# A minibinder for a bacterial phospholipase D

A surface made of helix, strand and loop asks a binder to do several kinds of chemistry at once. Nonpolar side chains need covering, exposed backbone offers hydrogen bonds, and charged groups need either a partner or access to water. Here a 90-residue helical minibinder meets such a surface on a phospholipase D from Burkholderiales.

Target sequence: MNEILASLGILHERAQQTRLITPYADGLSAFEAFLASAAQPGARLRTMIYGCTLQPFFDALIASHKAGCDVRVIFDHTQAAGKAEAPQIERLMAAGLKDSEQFLIGTSPVHHQIVHLKATVICTPDGKAMVEDGSWNYSVSASQQLNDLCFTESDQLARYYEEAFDRLWDWVKANEPQYQKSITEDER

Starting binder sequence: GKEEQYEKLRKRLKKAEDRERQINILTGMVVALYVFLGFSKEEVADKIVELMKEVGMTEEDKAKLYKRVKEHIQKPEKDLEEIIRLIKSR

A model of the two together, with the target as the first chain:
């Protein structure tokens, strides 16, 4: 059974999960603590995100990158152009994170639909892998709405999300240069 | 480390606009402290009790917190019940 489910891309690992319902259990405290685990050498962080305006998230990306974490994020192109999110992406660049290295801005491959995930994978150097997902956009307003956040410790789930991330990363990089915050011609 | 992260969360709790927001934040902090920062159940209980005292929670407020934790966090029931028991015993 597990082999059949794995070949179909269905998760079969029984993983430890914790789920919160906002705003009754504030998600931001758990999310910030989760993100803090990435701020170390040898850690890896992968995010695919729709709405992303939360300053603590961008602060965590910067801190993790400076600490030697392998940070990569894919932002949805419609949201990344927004008035609230665009300045946060500019803060990433001002702190030394570069498009095509630590982040990309893109769409989903089928008909360039939005990137609607709200998912972060963190793998720490001790071998622990944790996935955060749910309905919760990374924003203050999402914390005030009925949303869920699920934290799952699972190597298999982390690989599943990372494979999806890697496929999207490669596709966006190859097919959507028009959405990127390219460093100007002097970088070439 | 984990104590520096705890202080960051404590500061956010103290900035909260009202009691309802404080209860929401404390509820989320149970997960932050136990699941992610790696404090023991006993350490989590000690810290939550200290925070409830610092913000002046009444017995009614504490009851709301216990109910909120049980209703709005899903985790193996044994862990959460023990944390709540430890909080109550202090």
């Amino acid at each position: 059974m597990n082999e059949i489910l794995a070949s179909l891309g269905i998760l079969h690992e029984r993983a430890q999960q914790t789920r919160l319902i906002t705003p009754y259990a504030d998600g931001l405290s758990a999310f910030e603590a989760f993100l803090a685990s990435a701020a170390q050498p040898g850690a890896r962080l992968r995010t695919m995100i729709y709405g992303c305006t939360l300053q603590p998230f961008f602060d965590a990306l910067i801190a993790s990158h400076k600490a030697g974490c392998d940070v990569r994020v894919i932002f949805d192109h419609t949201q990344a152009a927004g008035k609230a999110e665009a300045p946060q992406i500019e803060r990433l660049m001002a702190a030394g994170l570069k498009d095509s290295e630590q982040f990309l801005i893109g769409t989903s491959p089928v008909h360039h639909q939005i990137v609607h995930l709200k998912a972060t994978v963190i793998c720490t150097p001790d071998g622990k892998a944790m996935v955060e997902d749910g309905s919760w956009n990374y924003s203050v307003s999402a914390s005030q709405q009925l949303n869920d956040l699920c934290f799952t410790e699972s190597d298999q789930l982390a690989r599943y999300y990372e494979e999806a991330f890697d496929r999207l990363w490669d596709w966006v990089k190859a097919n959507e240069p028009q959405y990127q915050k390219s460093i100007t011609e002097d970088e070439r | 480390g984990k104590e520096e992260q705890y202080e960051k969360l404590r500061k956010r709790l103290k900035k909260a606009e009202d009691r309802e927001r404080q209860i929401n934040i404390l509820t989320g902090m149970v997960v932050a402290l136990y699941v992610f920062l790696g404090f023991s159940k006993e350490e989590v209980a000690d810290k939550i009790v200290e925070l409830m005292k610092e913000v002046g929670m009444t017995e009614e407020d504490k009851a709301k917190l216990y109910k909120r934790v049980k209703e709005h966090i899903q985790k193996p029931e044994k862990d959460l019940e023990e944390i709540i028991r430890l909080i109550k015993s202090r």

All structures are computed, and every verdict on binding is a prediction drawn from a modeled interface, not a measurement. Every swap is in the binder. Each mutant is built from, and compared with, the best design so far, called the template.

## The nonpolar patch and the target's helix

The first mutant changes arginine 21 to threonine, phenylalanine 36 to arginine and lysine 75 to leucine. Per the model, it probably lowers affinity. In the template, Arg21 forms a salt bridge with target Asp26, Lys75 rests on target Thr18, and Phe36 covers a nonpolar patch of target Ala30, Ala33, Phe34, Met130 and Phe151. The mutant cannot be placed reliably. Losing an ion pair and putting a charge on that patch are both plausible costs.

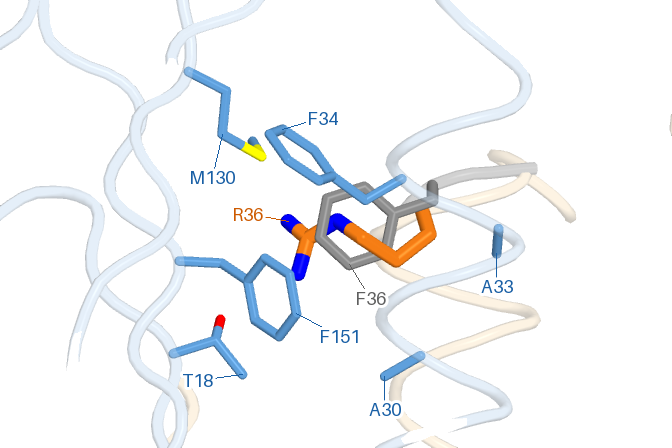
Phenylalanine 36 to arginine near target Ala33, Phe34, Met130 and Phe151, with the old side chain gray, the new one orange and target residues blue. Throughout, dashed lines are the polar contacts of just the one model drawn; the text follows the consensus of the predictions, so the two can differ.

With leucine 9 to phenylalanine, arginine 12 to glutamate and leucine 37 to phenylalanine, the binder is predicted to bind worse than the template. The leucines lie against target Ser29 and Ala33, respectively, while Arg12 pairs with target Asp26 and hydrogen-bonds to Ser29. No dependable pose emerges, but glutamate could repel the aspartate, and the rings may be too bulky.

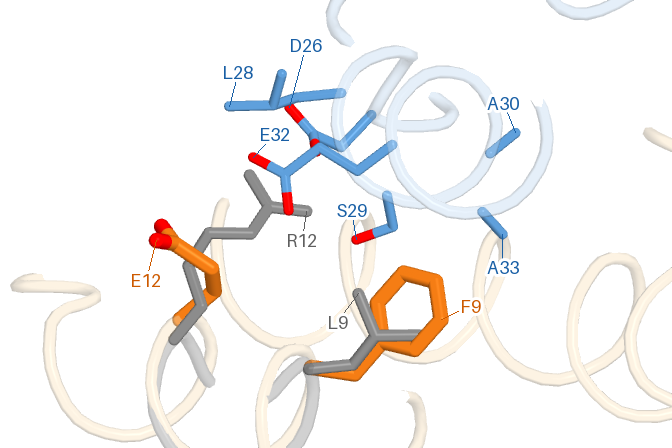
Arginine 12 to glutamate and leucine 9 to phenylalanine near target Asp26, Ser29 and Glu32, laid onto the template's pose.

The mutant combining alanine 32 to glutamine, valine 35 to alanine and isoleucine 73 to asparagine is predicted to lose affinity. In the template, Ala32 sits against target Ser29, Val35 grazes target Thr18 and Lys128, and Ile73 contacts target Leu20. The new arrangement is uncertain, and either crowding or lost nonpolar contact could be responsible.

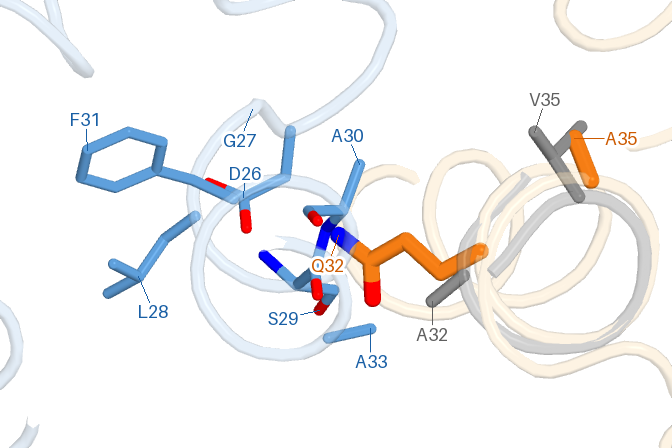
Alanine 32 to glutamine and valine 35 to alanine, overlaid on the template's pose near target Ser29, Ala30 and Ala33.

Alanine 32 to asparagine, on its own, is expected to weaken binding. The model finds no convincing placement for it. Since glutamine here also belongs to a weaker mutant, the likely inference is that the space beside target Ser29 suits a methyl group better than a larger, polar amide.

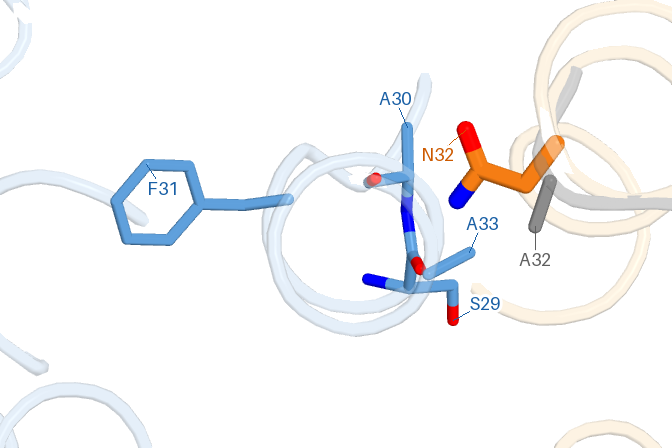
Alanine 32 to asparagine beside target Ser29, Ala30 and Ala33, superimposed on the template's pose.

Per the model, valine 35 to tyrosine, phenylalanine 36 to serine and glutamine 74 to tryptophan together probably reduce affinity. Serine is too small and polar to cover the patch as Phe36 does, while the other swaps add large rings, one where the binder's backbone bonds to target Arg19. With no trustworthy pose, these effects cannot be separated, and the starting design remains the template.

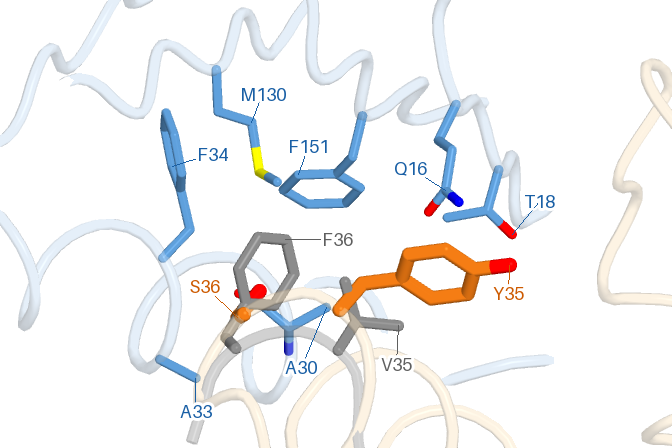
Phenylalanine 36 to serine and valine 35 to tyrosine, with target Thr18, Phe34, Met130 and Phe151.

## The strand edge and its neighbors

The mutant carrying glutamate 17 to lysine, isoleucine 73 to valine and lysine 75 to serine is predicted to bind better than the template. Binder residue 17 has no steady target contact in either form, and Val73 preserves the packing on target Leu20. Ser75 still touches target Thr18 and adds a hydrogen bond, as suits neighboring hydroxyl side chains. Elsewhere, binder Lys8 gains a salt bridge to target Glu32. No swap can be credited alone, and all three enter the template.

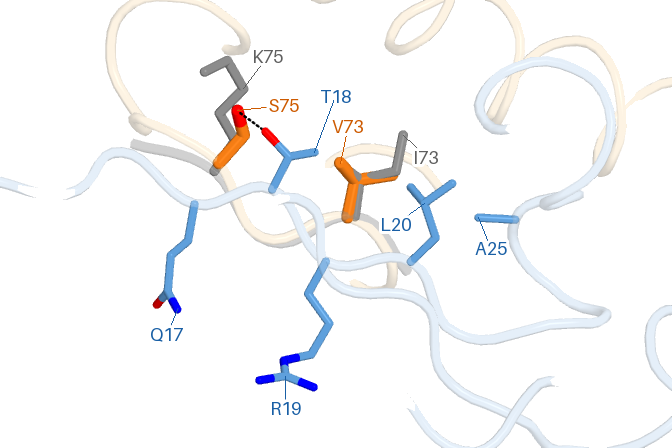
Isoleucine 73 to valine and lysine 75 to serine beside target Thr18, Arg19 and Leu20.

Threonine 27 to tryptophan, histidine 72 to tryptophan and serine 75 to tyrosine are predicted to cost a great deal of affinity. In the template, Thr27 lies on target Ala25, His72 touches target Tyr24 and bonds backbone to backbone with target Ile21, and Ser75 engages target Thr18. The mutant has no reliable pose, perhaps because so much added bulk keeps the backbones apart.

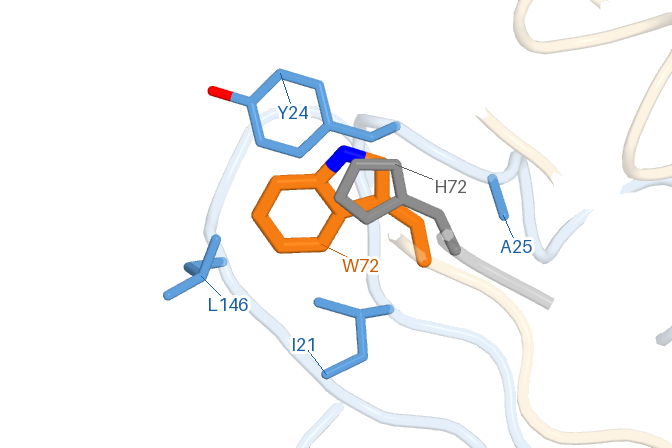
Histidine 72 to tryptophan among target Ile21, Tyr24, Ala25 and Leu146.

Leucine 9 to isoleucine, arginine 12 to lysine and leucine 37 to alanine are expected to weaken binding. In this template, Arg12 packs on target Leu28, hydrogen-bonds to Ser29 and pairs with target Glu32. Lysine keeps the charge but lacks the broad guanidinium group, and alanine may fall short of target Ala33. Both explanations are tentative because the mutant's placement is uncertain.

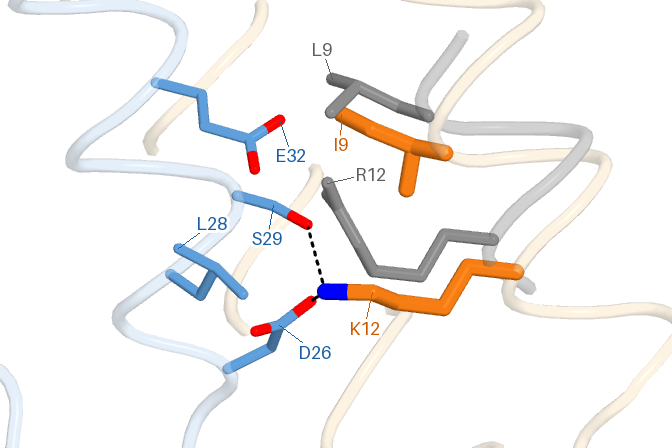
Arginine 12 to lysine and leucine 9 to isoleucine near target Asp26, Leu28, Ser29 and Glu32.

Per the model, arginine 12 to isoleucine, phenylalanine 36 to methionine and histidine 72 to phenylalanine together probably lower affinity sharply. Isoleucine cannot make the polar bonds of Arg12, methionine replaces a flat ring on the nonpolar patch with a flexible chain, and the ring facing target Tyr24 loses its nitrogens. No credible pose shows which change matters.

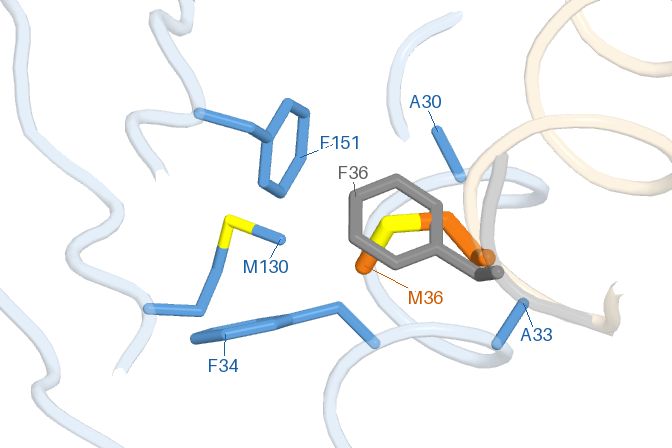
Phenylalanine 36 to methionine, laid onto the template's pose by target Ala33, Phe34, Met130 and Phe151.

With leucine 9 to isoleucine, glutamine 74 to lysine and proline 76 to alanine, the binder is computed to bind worse than the template. Binder Gln74 bonds through its backbone to target Arg19, and Pro76 brushes target Gln16 and Gln17. The mutant's position is unresolved. Lysine may bring like charges together, or removing proline may loosen the loop.

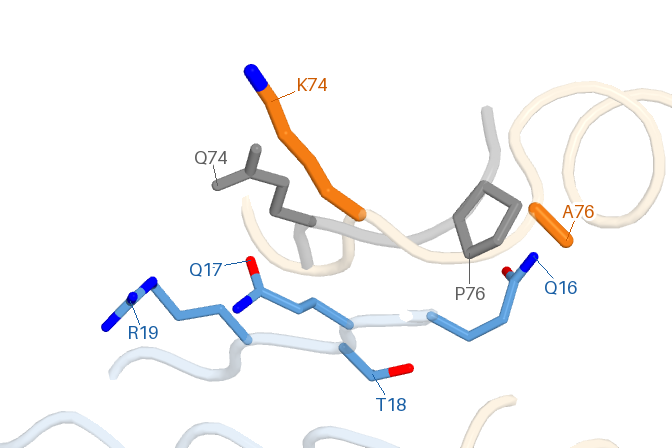
Glutamine 74 to lysine and proline 76 to alanine along target Gln16, Gln17, Thr18 and Arg19.

## The target's Tyr24 loop and the adjoining helix

The arginine 68 to tyrosine mutant is predicted to gain a great deal of affinity. Arg68 packs on target Tyr24 and hydrogen-bonds to its backbone. Tyr68 keeps the packing, and binder Asn24 now bonds to that backbone instead. The gain comes despite losing the binder's Lys8 salt bridge and its Val73 contact with target Leu20. A rigid aromatic ring plausibly fits against Tyr24 better than a flexible, charged chain. This swap joins the template.

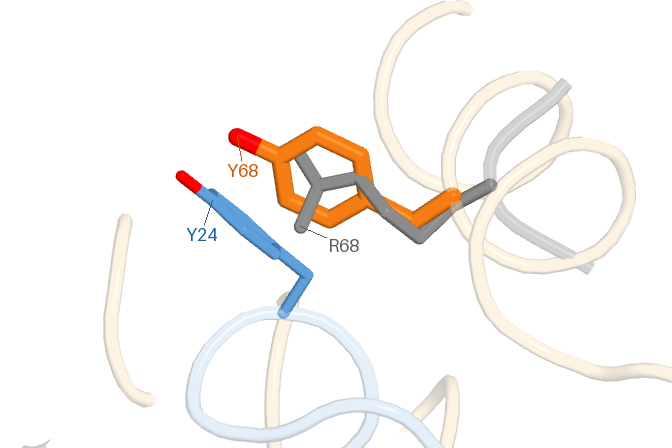
Arginine 68 to tyrosine beside target Tyr24.

Leucine 9 to valine is expected to leave binding about unchanged. Both side chains rest on target Ser29, so a shorter aliphatic group seems sufficient at this spot. The template keeps leucine.

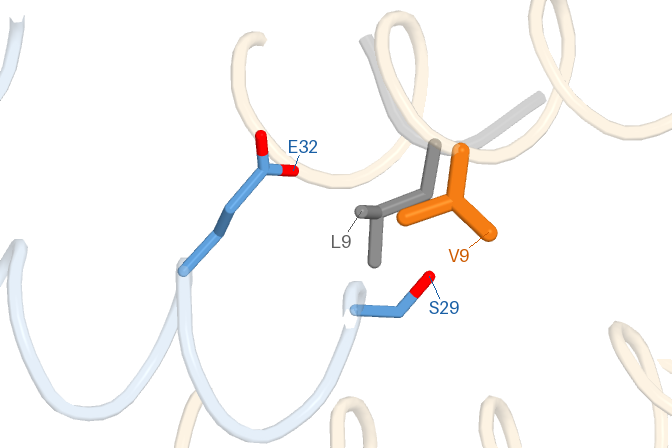
Leucine 9 to valine near target Ser29 and Glu32.

Per the model, leucine 9 to arginine, tyrosine 68 to tryptophan and glutamine 74 to tryptophan probably cut affinity steeply. Arg9 adds hydrogen bonds to target Ser29, Trp74 packs on target Gln17 and Arg19, and binder Val73 regains target Leu20. However, Trp68 only skims target Tyr24, and binder Asn24 loses its bond to that residue's backbone. The result suggests that the fit around Tyr24 outweighs additions elsewhere, although no swap is isolated.

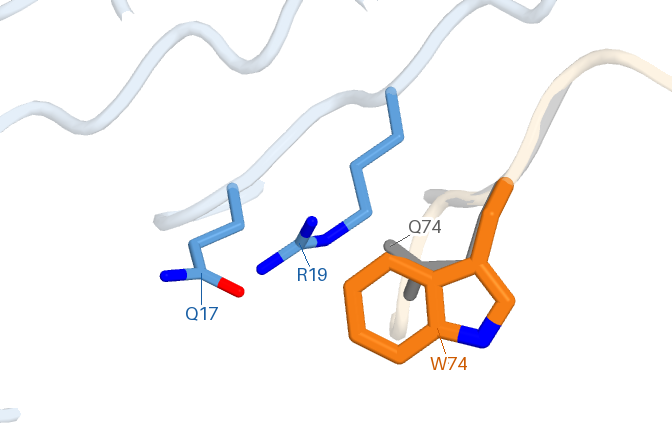
Glutamine 74 to tryptophan beside target Gln17 and Arg19.

The threonine 27 to asparagine mutant is predicted to bind far worse than the template. Thr27 packs against target Ala25, and without it the model cannot place the binder with confidence. Asparagine is similar in size but has no methyl group. Tryptophan here also appears in a much weaker mutant, so the site seems to want a compact, partly nonpolar shape.

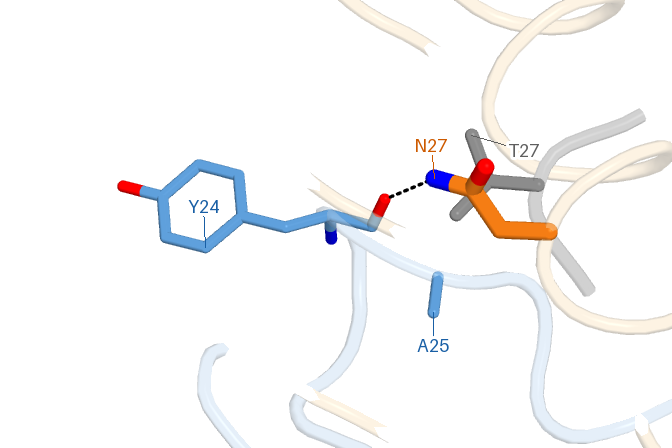
Threonine 27 to asparagine next to target Tyr24 and Ala25.

The mutant with valine 30 to isoleucine, alanine 32 to glycine and histidine 72 to phenylalanine is predicted to gain affinity. Binder residue 30 makes no steady target contact before or after. Gly32 lightly touches target Ser29, Ala30 and Ala33, consistent with a cramped site, while binder Phe36 loses contact with Ala30. Phe72 retains the backbone bond to target Ile21 and the packing on Tyr24, and now packs on Ile21 too, as befits a nonpolar ring. Its earlier appearance in a much weaker mutant may therefore reflect the accompanying swaps or the different template. All three changes are kept, with the credit undivided.

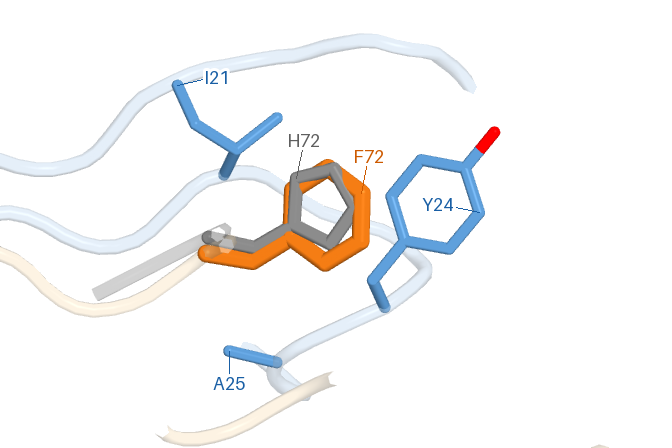
Histidine 72 to phenylalanine with target Ile21, Tyr24 and Ala25.

## The binder's loop and the nonpolar patch

Leucine 37 to isoleucine, proline 76 to methionine and glutamate 77 to isoleucine are expected to weaken binding greatly. In the template, Leu37 contacts target Ala33, Pro76 now packs on target Gln17, and Glu77 grazes target Gln16. The mutant has no dependable pose. Branching near the helix backbone, a more flexible loop or nonpolar groups beside glutamines could each contribute.

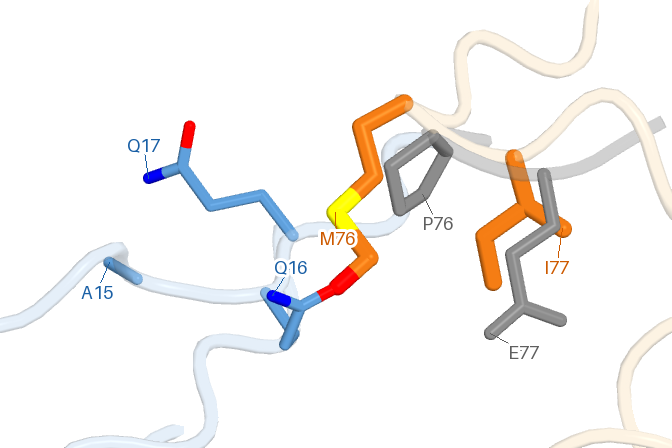
Proline 76 to methionine and glutamate 77 to isoleucine near target Ala15, Gln16 and Gln17.

Per the model, phenylalanine 36 to arginine, phenylalanine 72 to tyrosine and glutamine 74 to alanine probably lower affinity severely. Tyr72 and Ala74 preserve their predecessors' contacts. Arg36 still lies on target Ala33, Phe34 and Met130 and gains a hydrogen bond to target Ser37, but leaves Phe151. Binder Val31 reaches target Phe151 instead, and Val35 packs on target Thr18 and Met130. A charge on the nonpolar patch is the likeliest cost, though it is not tested alone. The template stands.

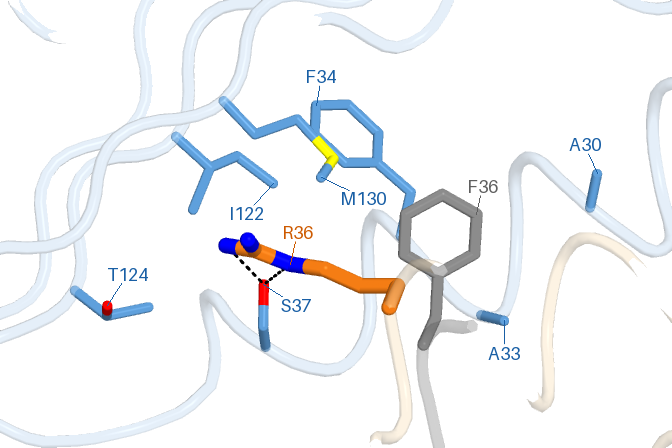
Phenylalanine 36 to arginine among target Ala33, Phe34, Ser37 and Met130.

## The assembled interface

The best design carries Lys17, Ile30, Gly32, Tyr68, Phe72, Val73 and Ser75. It is predicted to bind far better than the starting design, and its interface is modeled with confidence.

Final binder sequence: GKEEQYEKLRKRLKKAKDRERQINILTGMIVGLYVFLGFSKEEVADKIVELMKEVGMTEEDKAKLYKYVKEFVQSPEKDLEEIIRLIKSR

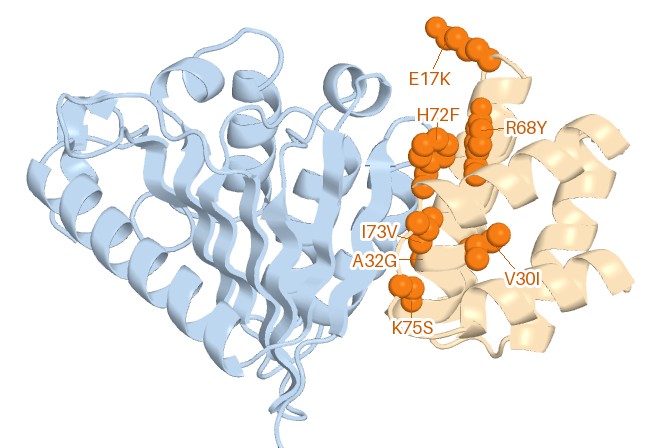
The final complex, with the target pale blue, the binder pale orange and side chains that differ from the start as orange spheres.

## What the target wants

The predictions favor aromatic contact around target Tyr24. Tyrosine at binder position 68 has the clearest support, and phenylalanine at 72 also reaches target Ile21. Single swaps further argue for threonine at binder position 27, against target Ala25, and for a small residue at 32, where alanine or glycine serves.

Evidence from combined swaps favors keeping binder Phe36 on target Ala33, Phe34, Met130 and Phe151, with binder Leu37 alongside, and keeping binder Arg12 within reach of the target's acidic side chains. Backbone hydrogen bonds from binder residues 24, 72 and 74 to target Asp26, Ile21 and Arg19, respectively, complete the modeled interface. Binder position 9 accepts either leucine or valine.

The predictions disfavor asparagine at binder positions 27 and 32. Less directly, they warn against charged or small polar groups at 36, tryptophan at 68 or 72, and replacing Pro76. Extra contacts at the edges do not appear to compensate for a poorer fit at Tyr24 or the nonpolar patch.